Designing a minibinder against NirD

The target is NirD, the nitrite reductase small subunit from an unclassified Thalassotalea.

Target sequence: MTDISIAKAHDKSWYAVCPKTELLKDAGVCALLKQQQIAIFHLERQQQLFAVSNYDPIGKAMVIYRGILGSVNDEPVIASPLYKQQFALTDGRCLQQEDMQLQTFDVRIENDMVEVLL

Starting binder, 63 residues: DYLEELKKVIKKDHESMEEMNEELQEVIEKMSPEEKKRISEKINEELRKEMKKKGFPMFLVFD

Modelled complex:
Amino acid sequence: MTDISIAKAHDKSWYAVCPKTELLKDAGVCALLKQQQIAIFHLERQQQLFAVSNYDPIGKAMVIYRGILGSVNDEPVIASPLYKQQFALTDGRCLQQEDMQLQTFDVRIENDMVEVLL
Amino acid sequence: DYLEELKKVIKKDHESMEEMNEELQEVIEKMSPEEKKRISEKINEELRKEMKKKGFPMFLVFD
Repeated sequence: MTDISIAKAHDKSWYAVCPKTELLKDAGVCALLKQQQIAIFHLERQQQLFAVSNYDPIGKAMVIYRGILGSVNDEPVIASPLYKQQFALTDGRCLQQEDMQLQTFDVRIENDMVEVLL
Repeated sequence: DYLEELKKVIKKDHESMEEMNEELQEVIEKMSPEEKKRISEKINEELRKEMKKKGFPMFLVFD
């Protein structure tokens, strides 16, 4: 009877954030969703979309959305505006401090809407 | 009416987007699922306009 209660762990859902036309070229947009702030970056030239936590764990502030986009060894990165630490957008790892990481989220464009998986 | 409460929070003179988001989250936490659905169906354009006036690229997302 109770065996299925373990299989009913919280399922993720796609949430619509904004039309794709609201994405910014050189900065993030931010979603406030389920008590989380999620920064979304659109690398237009690479046609890639990334979502990461807006919380900079080194600077201890919600500032990642306004960081500086860049590339290191062909890997897209976001540099915190506070201390310029660089986080890889693909997995959130900090290039300068191995024990620091941003949470990452799946993100997509569906029917001209940006959606985030939570 | 929680729509008006959310608009009032956005219109305040906040020091930062983080400070505004804390107040917004306090209002959102009071809302029932039915209230969230009603506001989501009506509100995104009004709240988006107010956020643009503040210069914050922030989008409220309701479940």

Every structure and every effect on binding here is a computed estimate, and none has been measured.

Problem: How does E18→T/N21→Q, in the binder's second helix, look for binding compared with the starting design, our first reference?

Solution: Poor; predicted binding deteriorates. Binder E18 rests against target M62, which the shorter threonine only grazes. Q21 keeps the asparagine's contact with target L32 and its hydrogen bond to Q37, while binder M58 loses target A31. The mutant seems to give up packing for nothing in return.

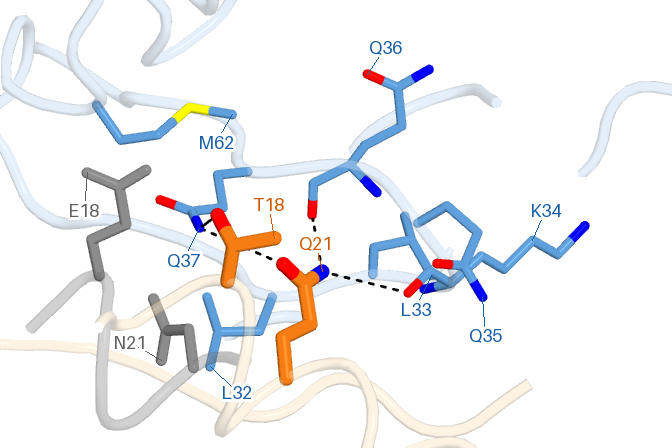
E18→T/N21→Q near target L32, Q37 and M62, with old side chains gray, new ones orange and target residues blue. Here and below, any dashes link polar atoms that lie close in one sampled model; the text counts only contacts that most of the models share.

Problem: How is binding affected by E18→I/P57→I/L60→F?

Solution: Very negatively, by prediction, and the mutant cannot be placed reliably on the target. In the reference, binder P57 lies against target V29 and Y65 just ahead of a short strand, where L60 meets target L32. Bulkier side chains might disturb that strand, but no single change can be blamed.

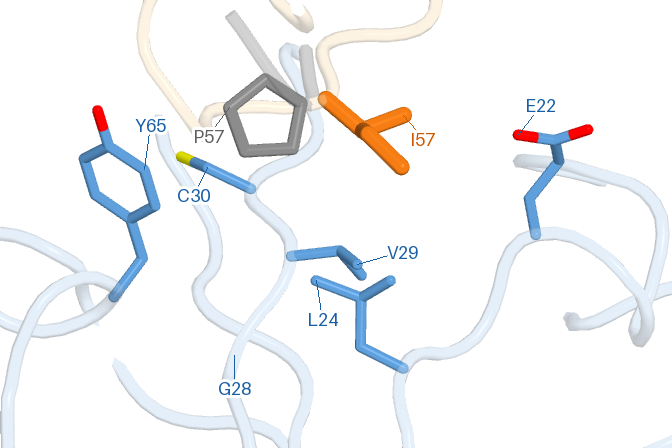
P57→I with target L24, V29, C30 and Y65.

Problem: Does F59→Y/L60→V/F62→M help or hurt?

Solution: It is predicted to hurt badly, leaving no trustworthy bound structure. Binder F59 normally lies against target V17, C18, E22 and V29, and its backbone pairs with C30 and L32. Its neighbor L60 also contacts target L32, while F62 just brushes Y15. Which change upsets this stretch is unclear.

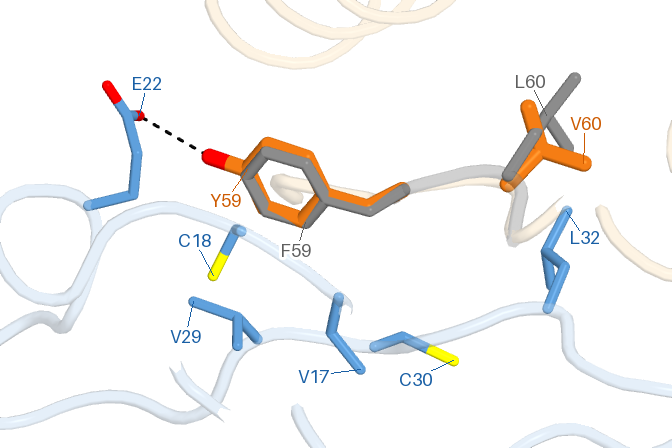
F59→Y/L60→V with target V17, C18, E22, V29, C30 and L32.

Problem: Does L24→E/R48→Q/D63→E compromise binding relative to the reference?

Solution: Yes, severely in the prediction, with no dependable binding position. Binder L24 skims target L32, R48 has no lasting partner, and the terminal D63 sits against target Y15. A charge in place of leucine could unsettle the binder's helices, though these sparse contacts do not explain the result.

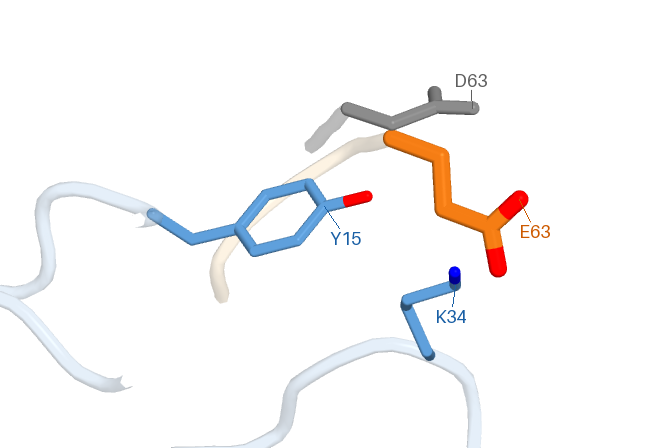
D63→E with target Y15 and K34.

Problem: How does E18→T/N21→Q/P57→R look for binding?

Solution: Promising: predicted binding improves. The helix changes lost on their own, so R57 makes the difference in this combination. It keeps the proline's backbone bond to target C30, lays its long stem against L24 and V29, and forms a salt bridge with target E22. Arginine plausibly suits a greasy patch with an acid at its edge.

The helix also sits differently: binder T18 now hydrogen-bonds to target Q37, and Q21 adds bonds to the backbone of K34 and Q36. Although the binder's strand loses some packing on target A31 and L32, this mutant becomes the reference.

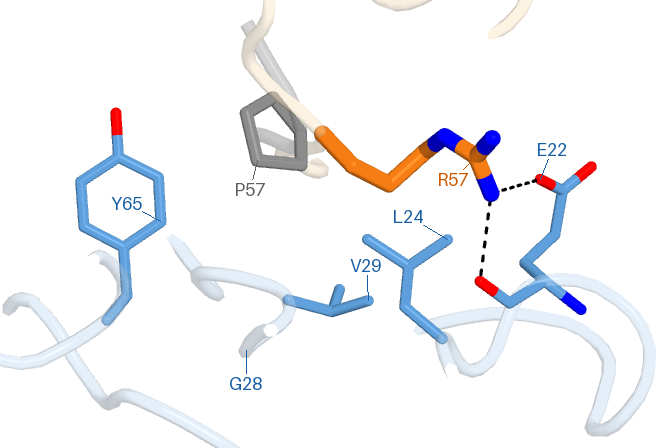
P57→R with target E22, L24, G28, V29 and Y65.

Problem: How is binding affected by F56→Q?

Solution: Positively, according to the prediction. In the loop before the binder's strand, F56 leans on target Y65 and R66. Glutamine gives up R66 but stays against Y65 and hydrogen-bonds to it, suggesting that a polar partner serves better here than a ring. Q56 joins the reference.

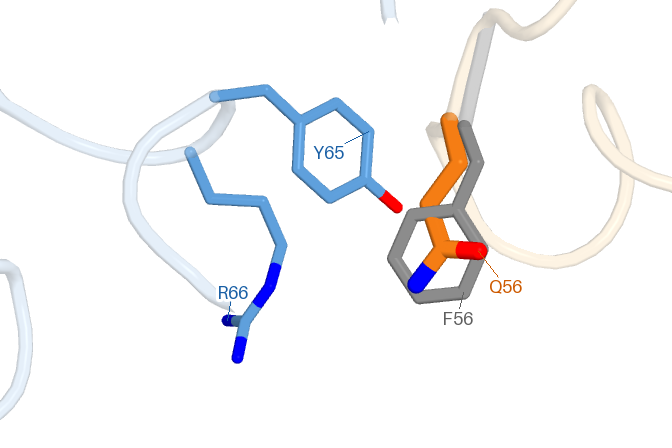
F56→Q with target Y65 and R66.

Problem: Does F59→Y/F62→I help or hurt?

Solution: It hurts predicted binding. Binder Y59 keeps the strand pairing, touches target V29 and adds a hydrogen bond to target E22. However, binder R48, which has a salt bridge to that glutamate in the reference, loses it. Binder M17 also leaves target L32, and I62 lacks the phenylalanine's faint contact with Y15. The losses may outweigh the new bond.

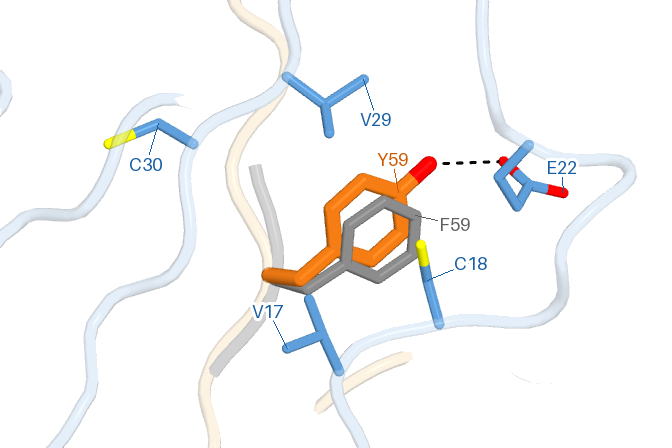
F59→Y, from F59→Y/F62→I, with target V17, C18, E22, V29 and C30.

Problem: Does F59→Y alone compromise binding relative to the reference?

Solution: Yes, it is expected to. The tyrosine again gains target V29 and a hydrogen bond to target E22, this time with no contacts lost elsewhere. The contacts therefore do not explain the decline, and an added hydrogen bond is no guarantee of improvement. The reference keeps F59.

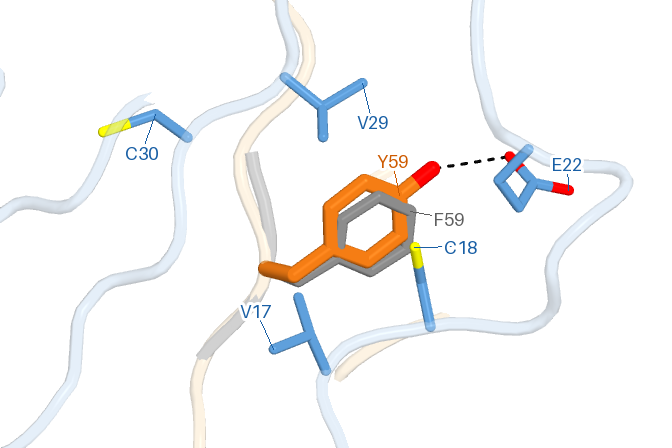
F59→Y with target V17, C18, E22, V29 and C30.

Problem: How does the binder's E22→R look for binding?

Solution: Unremarkable, with predicted binding about the same. Neither glutamate nor arginine at this second-helix position holds on to the target, which is probably why reversing the charge matters so little. The change is not kept.

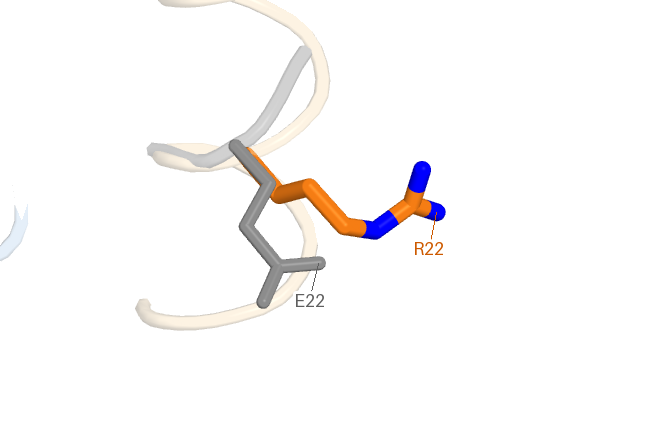
Binder E22→R, with no target residue close enough to be drawn.

Problem: How is binding affected by R48→L/Q56→N?

Solution: Very negatively in the model. Leucine in the binder's third helix cannot replace R48's salt bridge to target E22. Asparagine, a carbon shorter than Q56, loses the hydrogen bond to target Y65 and hardly reaches it. Binder Q21 also loses its bond to the backbone of target K34. Either change could be responsible.

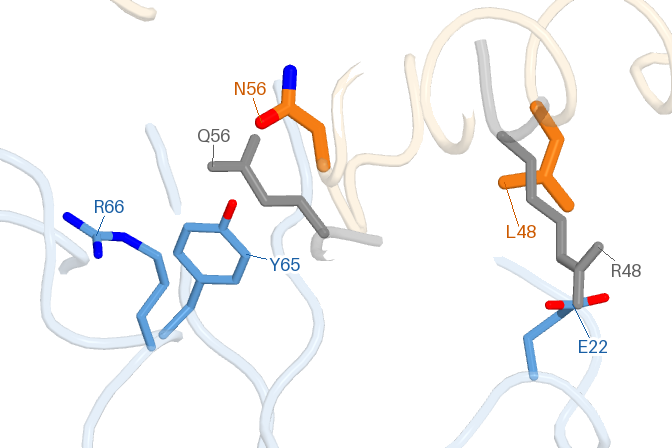
R48→L/Q56→N with target E22, Y65 and R66.

Problem: Does L47→F/F59→Y help or hurt?

Solution: It helps predicted binding greatly. Binder L47, in the third helix, has no stable target contact, but the larger phenylalanine reaches target L32, while binder M17 drops away from it. Y59 again touches target V29 and hydrogen-bonds to target E22.

Since F59→Y alone loses, F47 is what turns the result around, probably by covering the hydrophobic L32. Whether it needs Y59 beside it is untested. Both changes enter the reference.

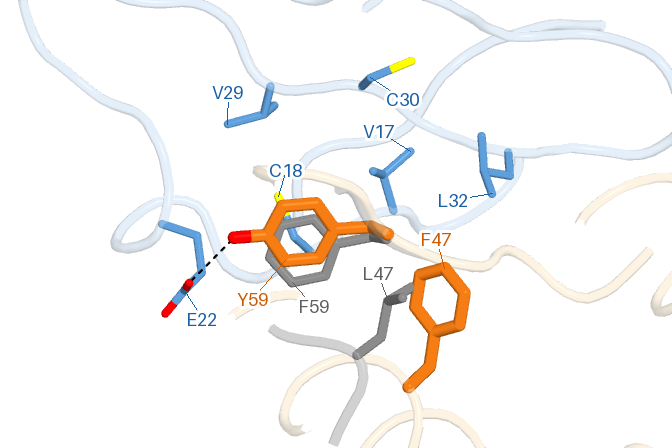
L47→F/F59→Y with target V17, C18, E22, V29, C30 and L32.

Problem: Does Q21→N/M58→A compromise binding relative to the reference?

Solution: No, it roughly matches it in the prediction. Binder N21 keeps the bond to target K34's backbone but loses those to Q36 and Q37. A58 touches target L32 in place of C30 and Y65. Binder M17 now meets C30, L32 and Y65, perhaps compensating by filling the vacated space. The reference stays.

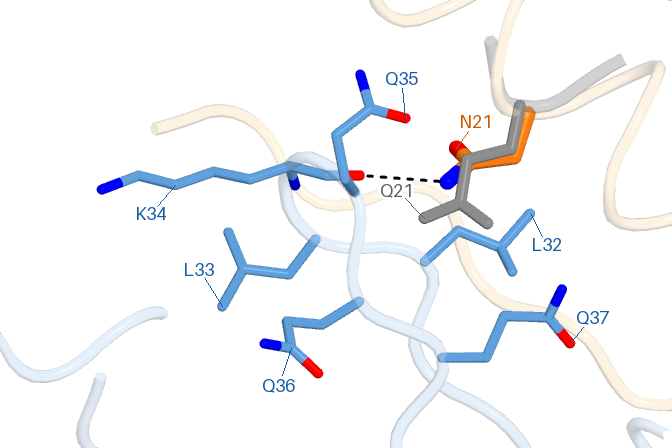
Q21→N with target L32 through Q37.

Problem: How does T18→F/F47→L look for binding?

Solution: Very poor; predicted binding deteriorates sharply. Binder F18 cannot make the threonine's hydrogen bond to target Q37, and only skirts Q37 and M62. L47 falls almost out of reach of target L32. This fits the value of a ring at 47, though the two losses cannot be separated.

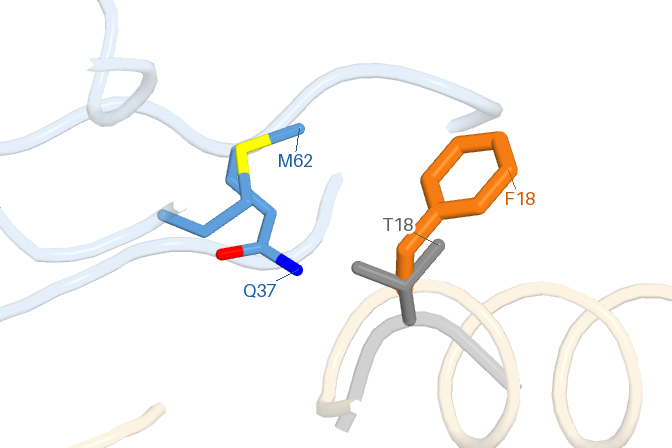
T18→F with target Q37 and M62.

Problem: How is binding affected by Q21→K/L60→Q/V61→P?

Solution: Very negatively, as computed, and no credible complex emerges. Binder V61 nestles among target Y15, V17, L32 and L33 and makes a backbone bond to L32. Proline lacks the backbone NH used in strand pairing, making it a suspect. But K21 also removes a well-connected amide and Q60 replaces a hydrophobic strand residue, so the cause remains open.

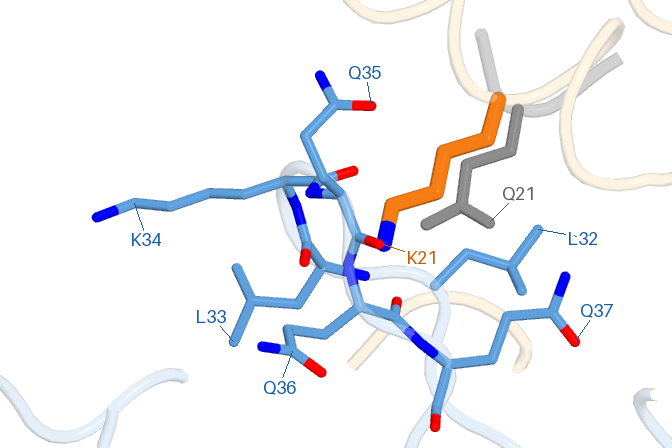
Q21→K laid onto the reference's pose, with target L32 through Q37.

Problem: Does E29→M help or hurt?

Solution: Neither, by prediction. Binder E29, far along the second helix, only brushes target Q35, and methionine finds no lasting contact. There seems to be little to gain or lose at this fringe, and E29 stays.

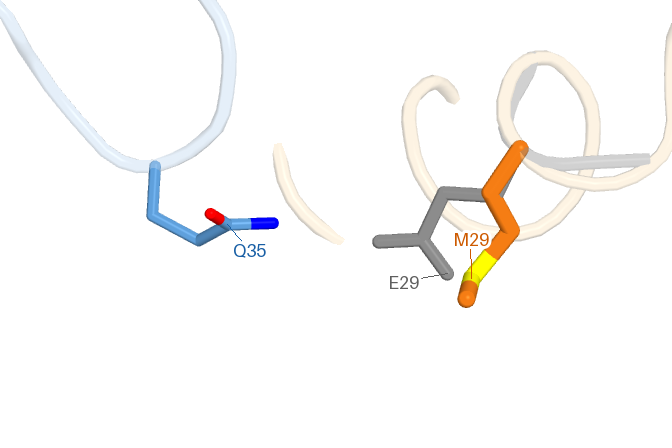
E29→M with target Q35.

Problem: Does the binder's E22→K compromise binding relative to the reference?

Solution: No, predicted binding is about level. Like the glutamate and the earlier arginine, lysine here has no regular partner on the target. The reference is unchanged.

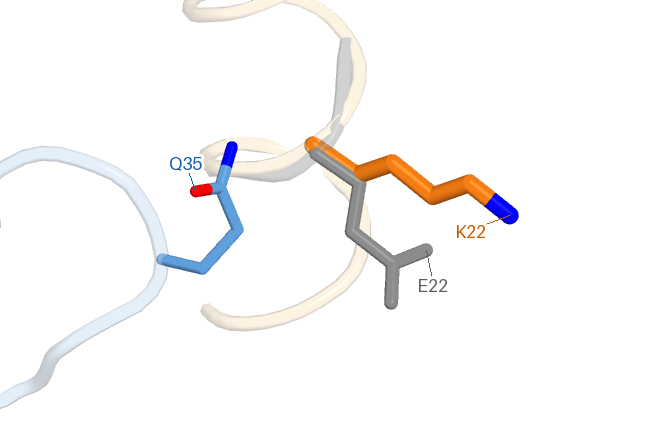
Binder E22→K with target Q35.

Problem: How does E23→K/F62→L look for binding?

Solution: Unremarkable, with little change expected. Binder position 23 stays off the target with either charge, and L62 gives up only a glancing contact with target Y15. Binder E29 gains a hydrogen bond to target Q35 without evident benefit. Neither change is kept.

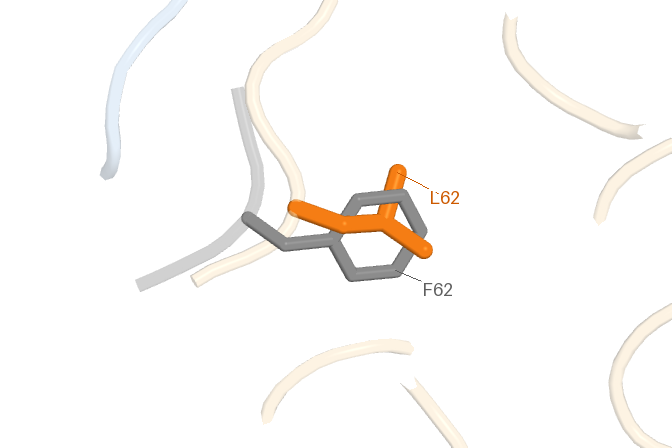
F62→L, with no target residue close enough to be drawn.

Problem: How is binding affected by Q21→F?

Solution: Negatively, in the prediction. The ring spreads over target L32, L33, Q35, Q36 and Q37, but cannot make the glutamine's hydrogen bonds to Q37 and the backbone of K34 and Q36. Binder Q25 also loses target K34, and V61 its packing on L32. Broad contact apparently does not make up for leaving this loop's polar groups unpartnered.

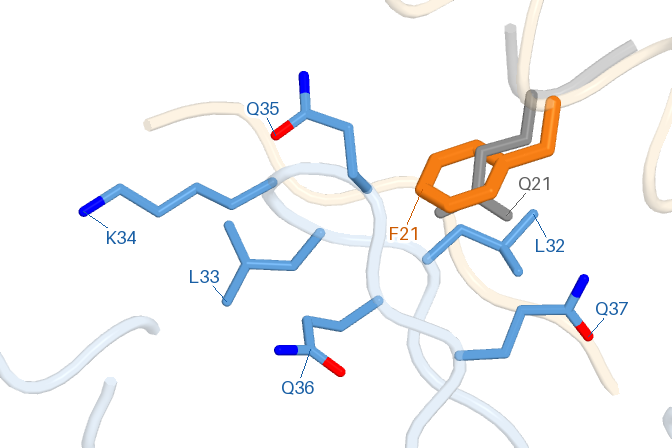
Q21→F with target L32 through Q37.

Problem: Does Q21→L help or hurt?

Solution: It hurts predicted binding a great deal. Leucine forfeits the same hydrogen bonds and touches only target L32 and Q37, which may be why it fares worse than phenylalanine. Binder Q25 and E29 engage target Q35 instead, without rescuing the mutant. Q21 stays.

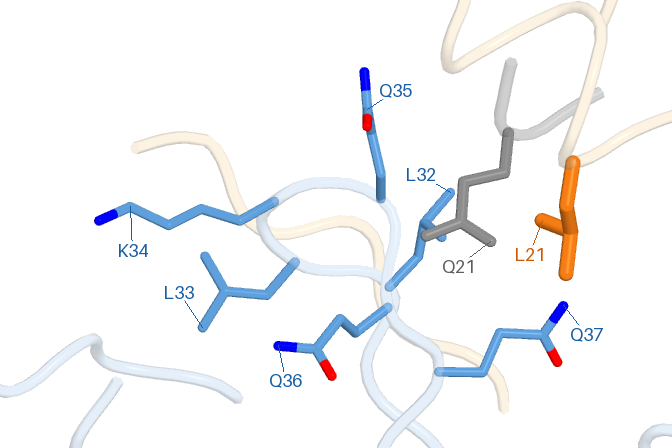
Q21→L with target L32 through Q37.

The best design overall carries E18→T/N21→Q/L47→F/F56→Q/P57→R/F59→Y. It is predicted to bind far better than the start, with a confidently modelled interface.

Final binder: DYLEELKKVIKKDHESMTEMQEELQEVIEKMSPEEKKRISEKINEEFRKEMKKKGQRMYLVFD

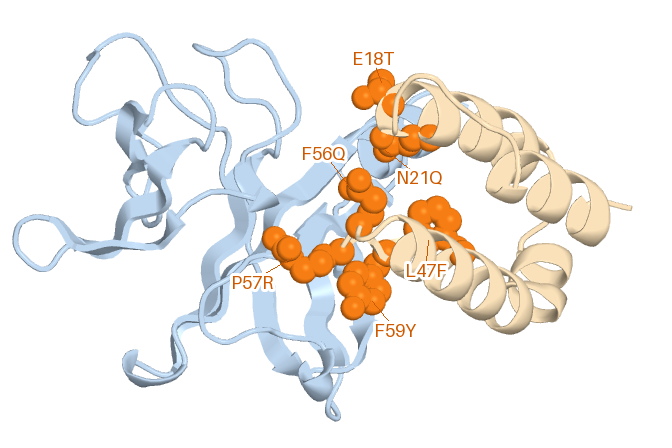
The whole final complex, with the target pale blue, the binder pale orange and side chains that differ from the start as orange spheres.

The predictions favor a binder whose residues 57 to 61 pair their backbone with target C30 and L32. An aromatic at 59 lies over target V17, C18 and V29, and valine at 61 fits among Y15, V17, L32 and L33. Tyrosine at 59 comes out ahead only in company with F47, whose large ring reaches target L32. Arginine at 57 offers both a stem for packing and a polar tip. In the final model it lies against target L24, V29 and Y65 and bonds to the backbone of G28 and Y65, in place of its earlier salt bridge.

Around that core, the predictions favor polar side chains: glutamine at 56 for target Y65, threonine at 18 for Q37, and an amide at 21 for the loop from K34 to Q37. Binder positions 22, 23, 29 and 62 appear to matter little. The clearest thing to avoid is a hydrophobic residue at 21. Proline at 61, replacing L60, shrinking F47 and the pair R48→L/Q56→N also look risky, though each appears only in mutants with several changes.